Side-chain swaps in an antibody Fv against a Blastococcus DUF3263 protein

A largely helical surface that mixes acids, arginines, amides and aromatic rings poses a chemical problem: a binder must cover the nonpolar parts without leaving nearby polar groups unpaired. Here that surface belongs to a DUF3263 domain-containing protein from Blastococcus sp. CCUG 61487. All structures and binding effects below are predicted by computation, not measured at the bench.

Target sequence: MADEDHAILRFADQWWRTPGAKEVAIVDQFGITPTRFYQRLAHLIRQPAAAAAEPVLVHRLQRILARRQARRHHTTGGQR

Starting Fv: VH: EVQLVQSGAEVKKPGASVKVSCKASGYTFTDDFMHWVRQAPGQGLEWMGRIHLDNGDTNYAQKFQGRVTMTRDTSISTAYMELSRLRSDDTAVYYCARFQGWYWGQGTLVTVSS VL: QSVLTQPPSVSEAPRQRVTISCSGSSSYFRSSNFHWYQQLPGKAPKLLIYYNDSRRAGVSDRFSGSKSGTSASLAISGLQSEDEADYYCAAFVNKIRRWVFGGGTKLTVL

In silico complex, binder last:
């Protein structure tokens, strides 16, 4: 797993007060769109190398991505 | 293999400008920032700002706002940092860095003396 | 104030363990992740630890990082003379949308 991919995993695990705050931080820190970031993240967490390196984190990120898709209409409080 | 190769050392007089180049190879030039960090002799690292390599958007540390200009030329995979109205306390090694400091150039010494 | 404070120097005997601290105000660094760089004399900085406690590939497991609140620590065990270097913490400060480096710590192995 490339170092850049691991950095994406580590950033994605961080808690954010709102999805909007997270998306601003994605642009500020990685220089990519939130859409591209989540496409990379979704691809990454399906790879065996990511699960082998970070099994607990990958499982948690899979739940976070599913929850983010389910919440596209409403956002309240702090979220991961 | 990612490499960042910077332009050579420069000697400048107070009031002049300097433009340091940083050429990237071994990786896609776009979809990232190029950061610039300087280090005065015997001092710590100081973040100067960054440029988005795709769209050219910049964000400068407040200390350098108005004196620094960061640019890039995607056709030759090169980023530039220009510092104007130089003074003796601008004497430093200037580094380019990529991907949140995963990759660094070798540094460029800029000496400002009368 | 968006400042990361490190001790100017630390020293310890070979084979021993040393820690280097990095602290910032909660108003600026509450949501920050901390990264650590090693700078050998005359060389460019080298990333050791990213996102508080992740070790870069190829970095010895003698190096470890941790975070508590808005304070971070770099620990180096089994000290060797090759570890003599300057060490910098850094963080992105979301409030001001800028990177900040600590002042640096010179490590001497006696």
């Amino acid at each position: 797993m490339a170092d850049e991919d691991h950095a994406i995993l580590r950033f994605a695990d961080q808690w954010w007060r709102t999805p909007g705050a997270k998306e601003v931080a994605i642009v500020d820190q990685f220089g990519i769109t939130p859409t591209r970031f989540y496409q990379r993240l979704a691809h990454l967490i399906r790879q065996p190398a990511a699960a082998a390196a970070e099994p607990v984190l990958v499982h948690r990120l899979q739940r976070i991505l599913a929850r983010r898709q389910a919440r596209r209409h409403h956002t309240t409080g702090g979220q991961r | 293999e990612v490499q960042l190769v910077q332009s050579g050392a420069e000697v400048k007089k107070p009031g002049a400008s300097v433009k340091v180049s940083c050429k990237a190879s071994g990786y896609t030039f776009t979809d990232d920032f190029m950061h610039w960090v300087r280090q005065a002799p015997g001092q710590g690292l100081e973040w100067m700002g960054r440029i988005h390599l795709d769209n050219g958007d910049t964000n400068y540390a407040q200390k350098f706002q108005g004196r620094v200009t960061m640019t890039r030329d995607t056709s030759i995979s090169t980023a530039y940092m220009e510092l104007s109205r130089l003074r003796s306390d601008d004497t430093a090694v200037y580094y380019c860095a990529r991907f949140q400091g995963w990759y660094w150039g070798q540094g460029t010494l800029v000496t400002v003396s009368s | 104030q968006s400042v990361l404070t490190q001790p100017p120097s630390v020293s310890e005997a070979p084979r021993q363990r040393v820690t280097i601290s990095c602290s910032g105000s909660s108003s600026y660094f509450r949501s920050s992740n901390f990264h650590w760089y090693q700078q050998l004399p005359g060389k460019a900085p080298k990333l050791l630890i990213y996102y508080n406690d992740s070790r870069r590939a190829g970095v010895s497991d003698r190096f470890s990082g941790s975070k508590s609140g808005t304070s971070a620590s770099l620990a180096i065990s089994g000290l060797q003379s090759e570890d003599e270097a300057d060490y910098y913490c850094a963080a992105f400060v979301n409030k001001i949308r800028r990177w900040v480096f600590g002042g640096g710590t010179k490590l001497t192995v006696l």

Numbering is sequential along each chain, not by an antibody scheme. Each mutant is made from and compared with the baseline, the best design so far, which begins as the starting Fv.

Mutant 1. Heavy-chain F33R replaces a ring lying against target D28, Q29, F30 and G31, while light-chain F92G removes one against target D28 and Q29. The pair is predicted to destabilize the complex severely. No reliable pose emerges. Both rings cover the same stretch, so their joint loss probably leaves it poorly supported.

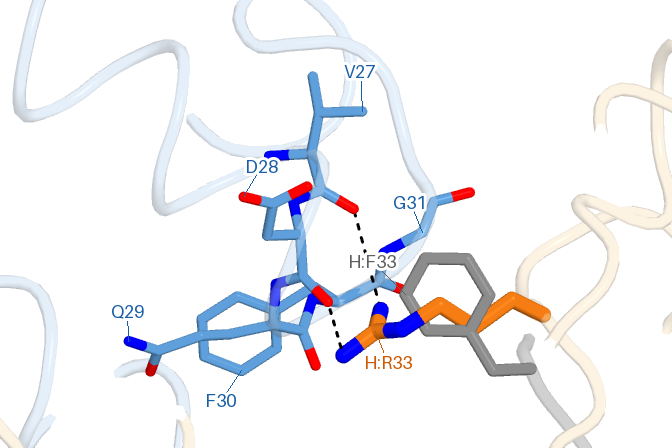
Heavy-chain F33R beside target V27 to G31, with the old side chain gray, the new one orange and target residues blue. Dashes in these pictures mark polar contacts in a single prediction; the description keeps to bonds found in a majority of the models.

Mutant 2. Heavy-chain H52T replaces a hydrogen-bond partner of the target G31 backbone. Light-chain Y51L replaces a residue that rests on target A7, R10 and F11 and bonds to R10 through its backbone. This mutant is a poorer predicted binder. Threonine only grazes target G31, and leucine keeps the packing but not the bond. Light-chain S31 also releases target Q14, so lost hydrogen bonds may explain the decline.

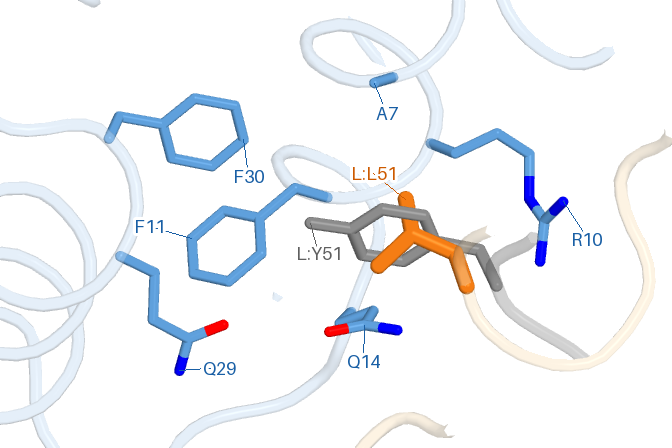
Light-chain Y51L with target A7, R10, F11 and Q14.

Mutant 3. Heavy-chain F99L alters a contact with target E4, light-chain Y51W enlarges the ring on target A7, R10 and F11, and light-chain S54Y replaces a hydrogen-bond partner of target R10. The calculation disfavors the combination. Leucine makes no lasting contact, and tryptophan loses target A7 and the backbone bond. These losses apparently outweigh the new tyrosine's bonds to target R10 and E54 and a salt bridge from heavy-chain R50 to target D28.

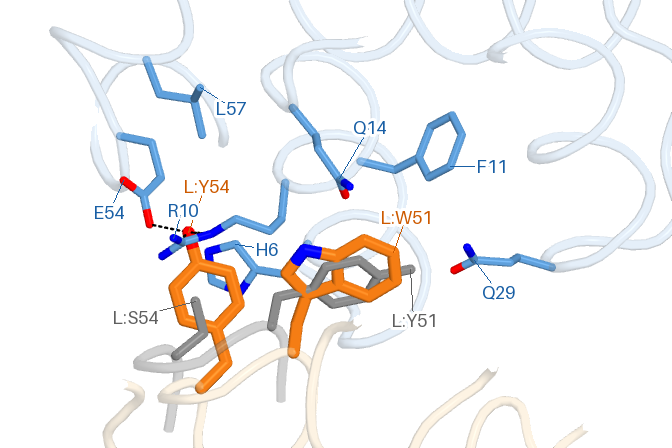
Light-chain Y51W and S54Y with target H6, R10, F11 and E54.

Mutant 4. Light-chain S31G and N94G remove two small polar side chains. The serine's backbone bonds to target Q14, while the asparagine leans on target W16 and bonds to Q29. By the model, this mutant is less likely to bind. Neither glycine retains those interactions, and added loop flexibility could explain why even the backbone bond goes.

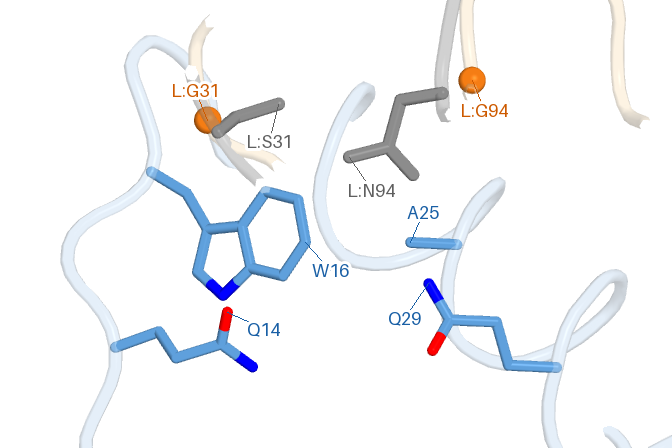
Light-chain S31G and N94G near target Q14, W16 and Q29.

Mutant 5. Heavy-chain D31N neutralizes the salt-bridge partner of target R36, and heavy-chain F33L trims the ring on target D28 to G31. Together they are predicted to stabilize the complex, and this becomes the baseline. Asparagine rests against target R36, and leucine covers Q29 to G31. Heavy-chain D32 gains a backbone bond to target G31, heavy-chain R50 pairs with target D28, and light-chain Y50 bonds to target D3. The Fv may sit more snugly, though neither swap can be credited alone.

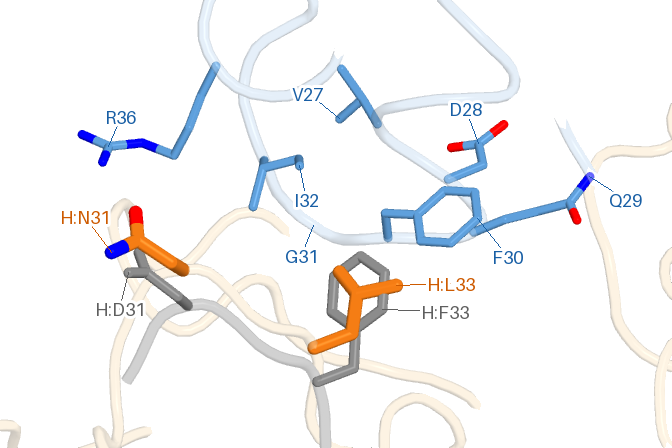
Heavy-chain D31N and F33L with target D28 to G31 and R36.

Mutant 6. Three light-chain swaps add charge: N33D at a bond to target Q14, Y50R at a ring on target D3, H6 and A7, and Y51K at the ring on target A7, R10 and F11. The result is a far poorer predicted binder, for which the model cannot settle on a pose. Trading both rings for cations near target R10 plausibly costs packing and adds repulsion.

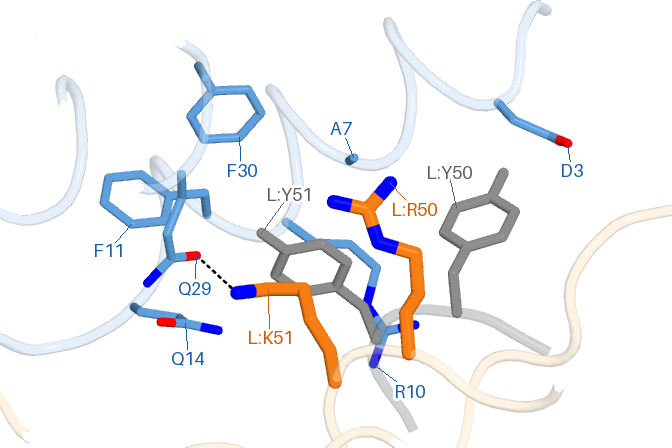
Light-chain Y50R and Y51K with target D3, A7, R10 and F11.

Mutant 7. Light-chain Y50N shortens the framework residue bonded to target D3 and H6, and light-chain A57W enlarges one whose backbone bonds to target D3. The calculation strongly disfavors them. Asparagine hardly reaches target A7, and tryptophan only brushes D3. Two light-chain bonds to target R10 and the heavy-chain backbone bond to target G31 also vanish, suggesting a widespread loosening.

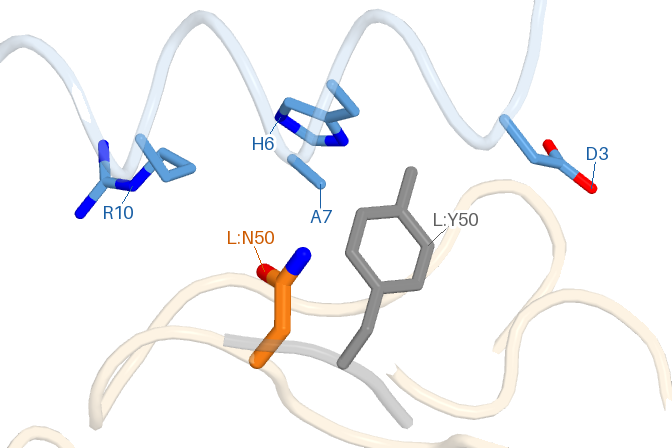
Light-chain Y50N with target D3, H6, A7 and R10.

Mutant 8. Heavy-chain N31D restores the acid beside target R36, and light-chain Y51R replaces the ring on target A7, R10 and F11. Binding is much less likely, by the model, even though the salt bridge returns. Arginine keeps the packing and bonds to target Q14, but loses the tyrosine's bonds to target R10 and Q29. A cation against target R10 may be costly, although the reversion could contribute.

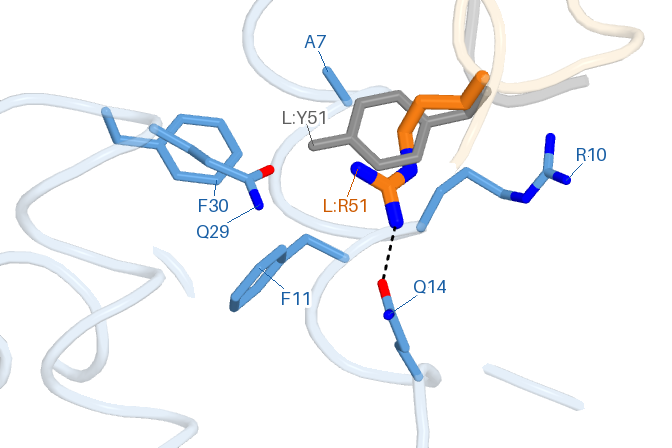
Light-chain Y51R with target A7, R10, F11, Q14 and Q29.

Mutant 9. Light-chain Y51R again replaces that ring, now with light-chain R97K, at a residue that touches target V24 and forms a salt bridge with D28. A large destabilization is predicted, and no dependable pose is found. Suspicion falls on the arginine shared with mutant 8, without isolating it.

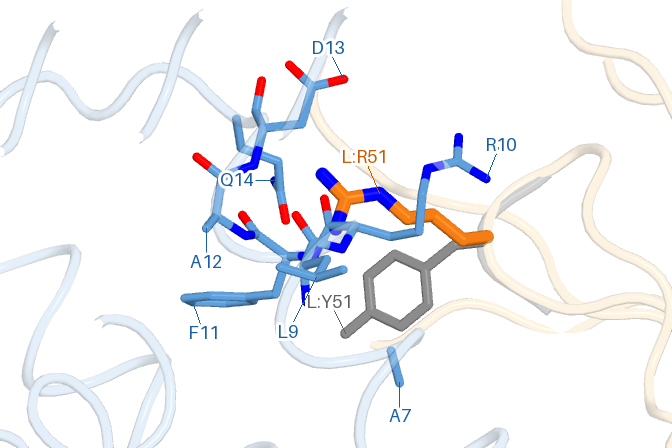
Light-chain Y51R, laid onto the baseline's pose, with target A7, R10, F11 and Q14.

Mutant 10. Light-chain S31A removes a hydroxyl where the backbone bonds to target Q14, and light-chain Y51V shrinks the ring on target A7, R10 and F11. This is a poorer predicted binder. Both backbone bonds survive, but valine misses target F11 and the bond to Q29, making its shorter reach the likelier cause.

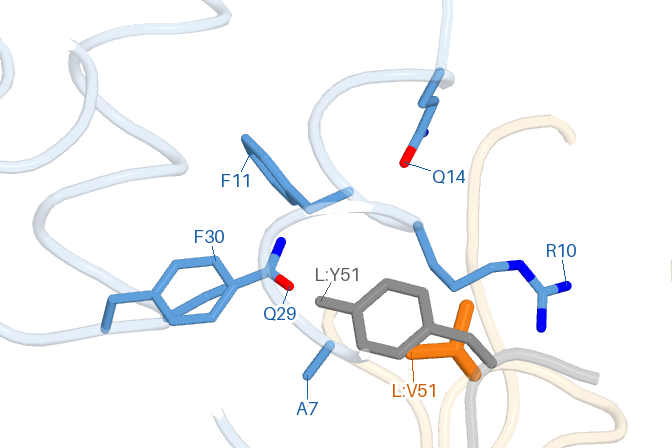
Light-chain Y51V with target A7, R10, F11 and Q29.

Mutant 11. Heavy-chain D32G and light-chain S31D change residues whose backbones bond to target G31 and Q14, respectively, while light-chain R97K changes the partner of target D28. The set is heavily disfavored by the calculation. The bond to target Q14 persists, but glycine and lysine scarcely touch the target. Releasing target D28 and G31 together probably loosens that side of the interface.

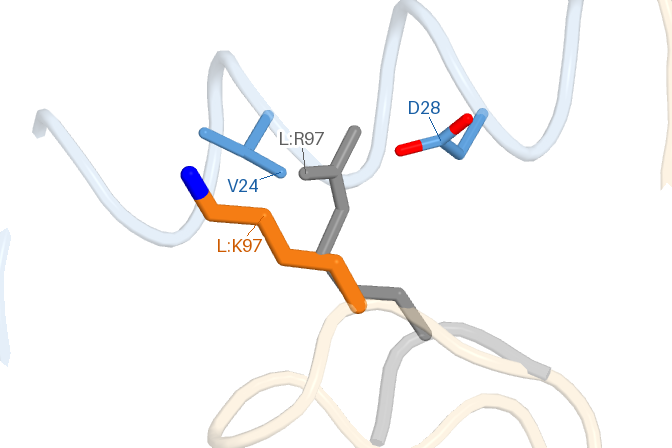
Light-chain R97K near target V24 and D28.

Mutant 12. Heavy-chain H52N replaces the histidine bonded to the target G31 backbone, and heavy-chain W102F reduces the ring on target A7. The model finds this mutant more likely to bind, and it becomes the baseline. Phenylalanine lies against target D3 and E4, heavy-chain Y103 reaches target E4, and light-chain R56 pairs with target D3. A closer fit to these acids may outweigh the losses, which include both heavy-chain bonds to target G31 and the light-chain Y51 bond to target Q29.

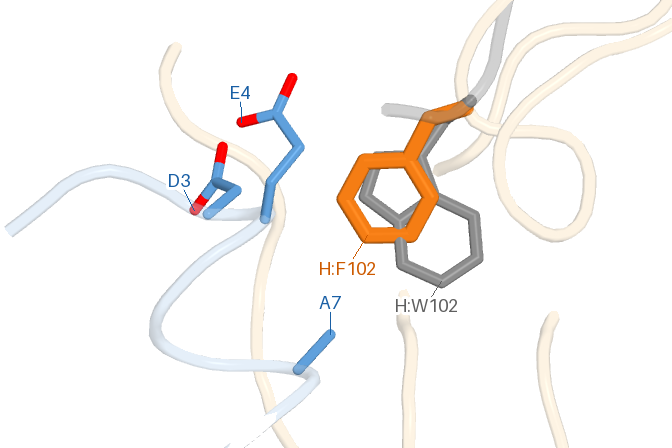
Heavy-chain W102F with target D3, E4 and A7.

Mutant 13. Heavy-chain L33P replaces the leucine on target Q29 to G31, and light-chain R56N removes the cation paired with target D3. Predicted binding is far poorer. Proline loses target Q29, the D3 salt bridge breaks, and heavy-chain Q100 and Y103 lose their bonds to target Q29 and E4. New contacts with target R40 and V27 do not compensate, perhaps because proline distorts its loop.

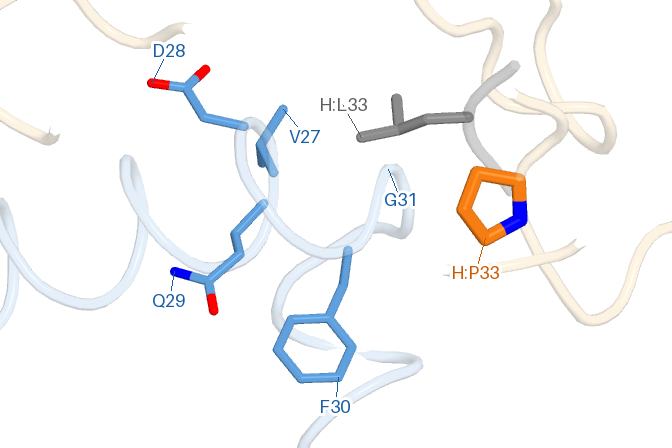
Heavy-chain L33P beside target V27 to G31.

Mutant 14. Heavy-chain G101L fills a position with no stable target contact, light-chain S54V replaces a hydroxyl bonded to target R10, and light-chain R97K again changes the partner of target D28. The calculation favors this mutant, making it the baseline. Valine packs against target H6 and R10, possibly a useful nonpolar contact, and heavy-chain F102 shifts from target E4 to A7. Lysine keeps the salt bridge here, so its effect in mutant 11 seems to depend on context. Leucine still has no lasting contact, leaving its role unexplained.

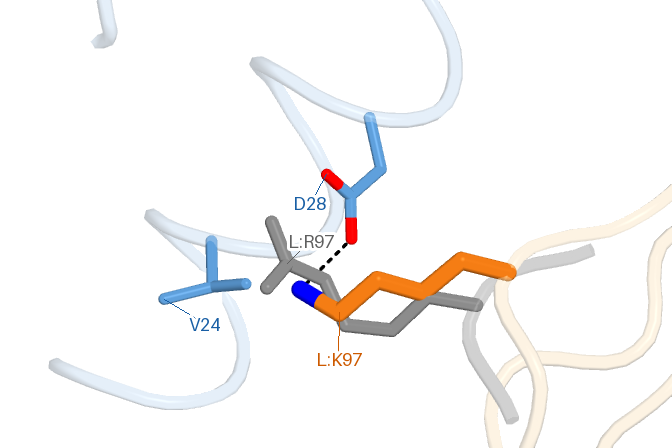
Light-chain R97K with target V24 and D28.

Mutant 15. Heavy-chain Y27W enlarges a ring that just skims target E4, and light-chain A57Y adds one where the backbone bonds to target D3. Predicted stability is essentially unchanged, and the baseline stays. Tryptophan settles against target E4 and the backbone bond holds, suggesting that these positions tolerate bulk without profiting from it.

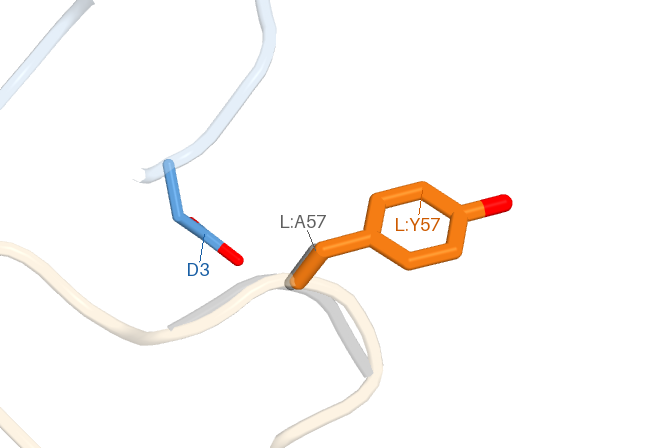
Light-chain A57Y beside target D3.

Mutant 16. Heavy-chain L33E, heavy-chain F102G and light-chain Y51N replace side chains covering target Q29 to G31, D3 and A7, and A7 to F11, respectively. The mutant is much less likely to bind, by the model, and adopts a different pose. Glutamate pairs with target R17, asparagine bonds to target Q14 and W15, and glycine has no steady partner. Removing three packing groups probably leaves too little to hold the original orientation.

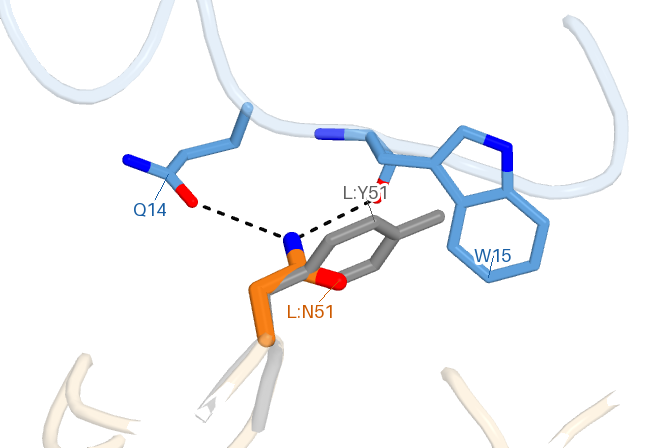
Light-chain Y51N with target Q14 and W15, the old binder laid onto the new pose.

The best design is mutant 14, a far better predicted binder than the start, with a confidently modelled interface. It carries heavy-chain D31N, F33L, H52N, G101L and W102F, and light-chain S54V and R97K.

Final Fv: VH: EVQLVQSGAEVKKPGASVKVSCKASGYTFTNDLMHWVRQAPGQGLEWMGRINLDNGDTNYAQKFQGRVTMTRDTSISTAYMELSRLRSDDTAVYYCARFQLFYWGQGTLVTVSS VL: QSVLTQPPSVSEAPRQRVTISCSGSSSYFRSSNFHWYQQLPGKAPKLLIYYNDVRRAGVSDRFSGSKSGTSASLAISGLQSEDEADYYCAAFVNKIKRWVFGGGTKLTVL

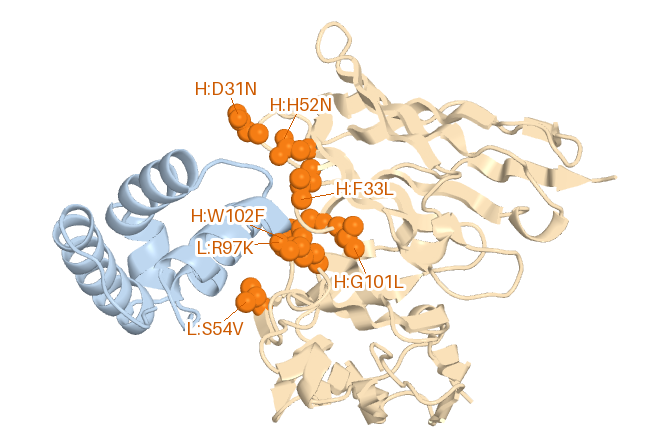
The final complex, with the target pale blue, the binder pale orange and side chains that differ from the start as orange spheres.

On the target helix spanning D3 to F11, the predictions favor aromatic cover with polar partners alongside. Light-chain Y50 and Y51 are central, and every mutant replacing either fares worse, although always with other swaps. Heavy-chain F99, F102 and Y103 cover target D3, E4 and A7, while light-chain V54 packs on target R10 and light-chain D53 matches its charge.

Around target D28 to G31, the predictions favor nonpolar packing from heavy-chain L33 and light-chain F92, a cation at light-chain 97, and bonds to the target backbone from heavy-chain N52 and Q100. Neutral amides suit the remaining contacts: heavy-chain N31 at target R36, light-chain N33 at target Q14, and light-chain N94 at target W16 and Q29. The calculations argue against charges in place of packing residues, proline at heavy-chain 33, and glycine at positions that contact the target.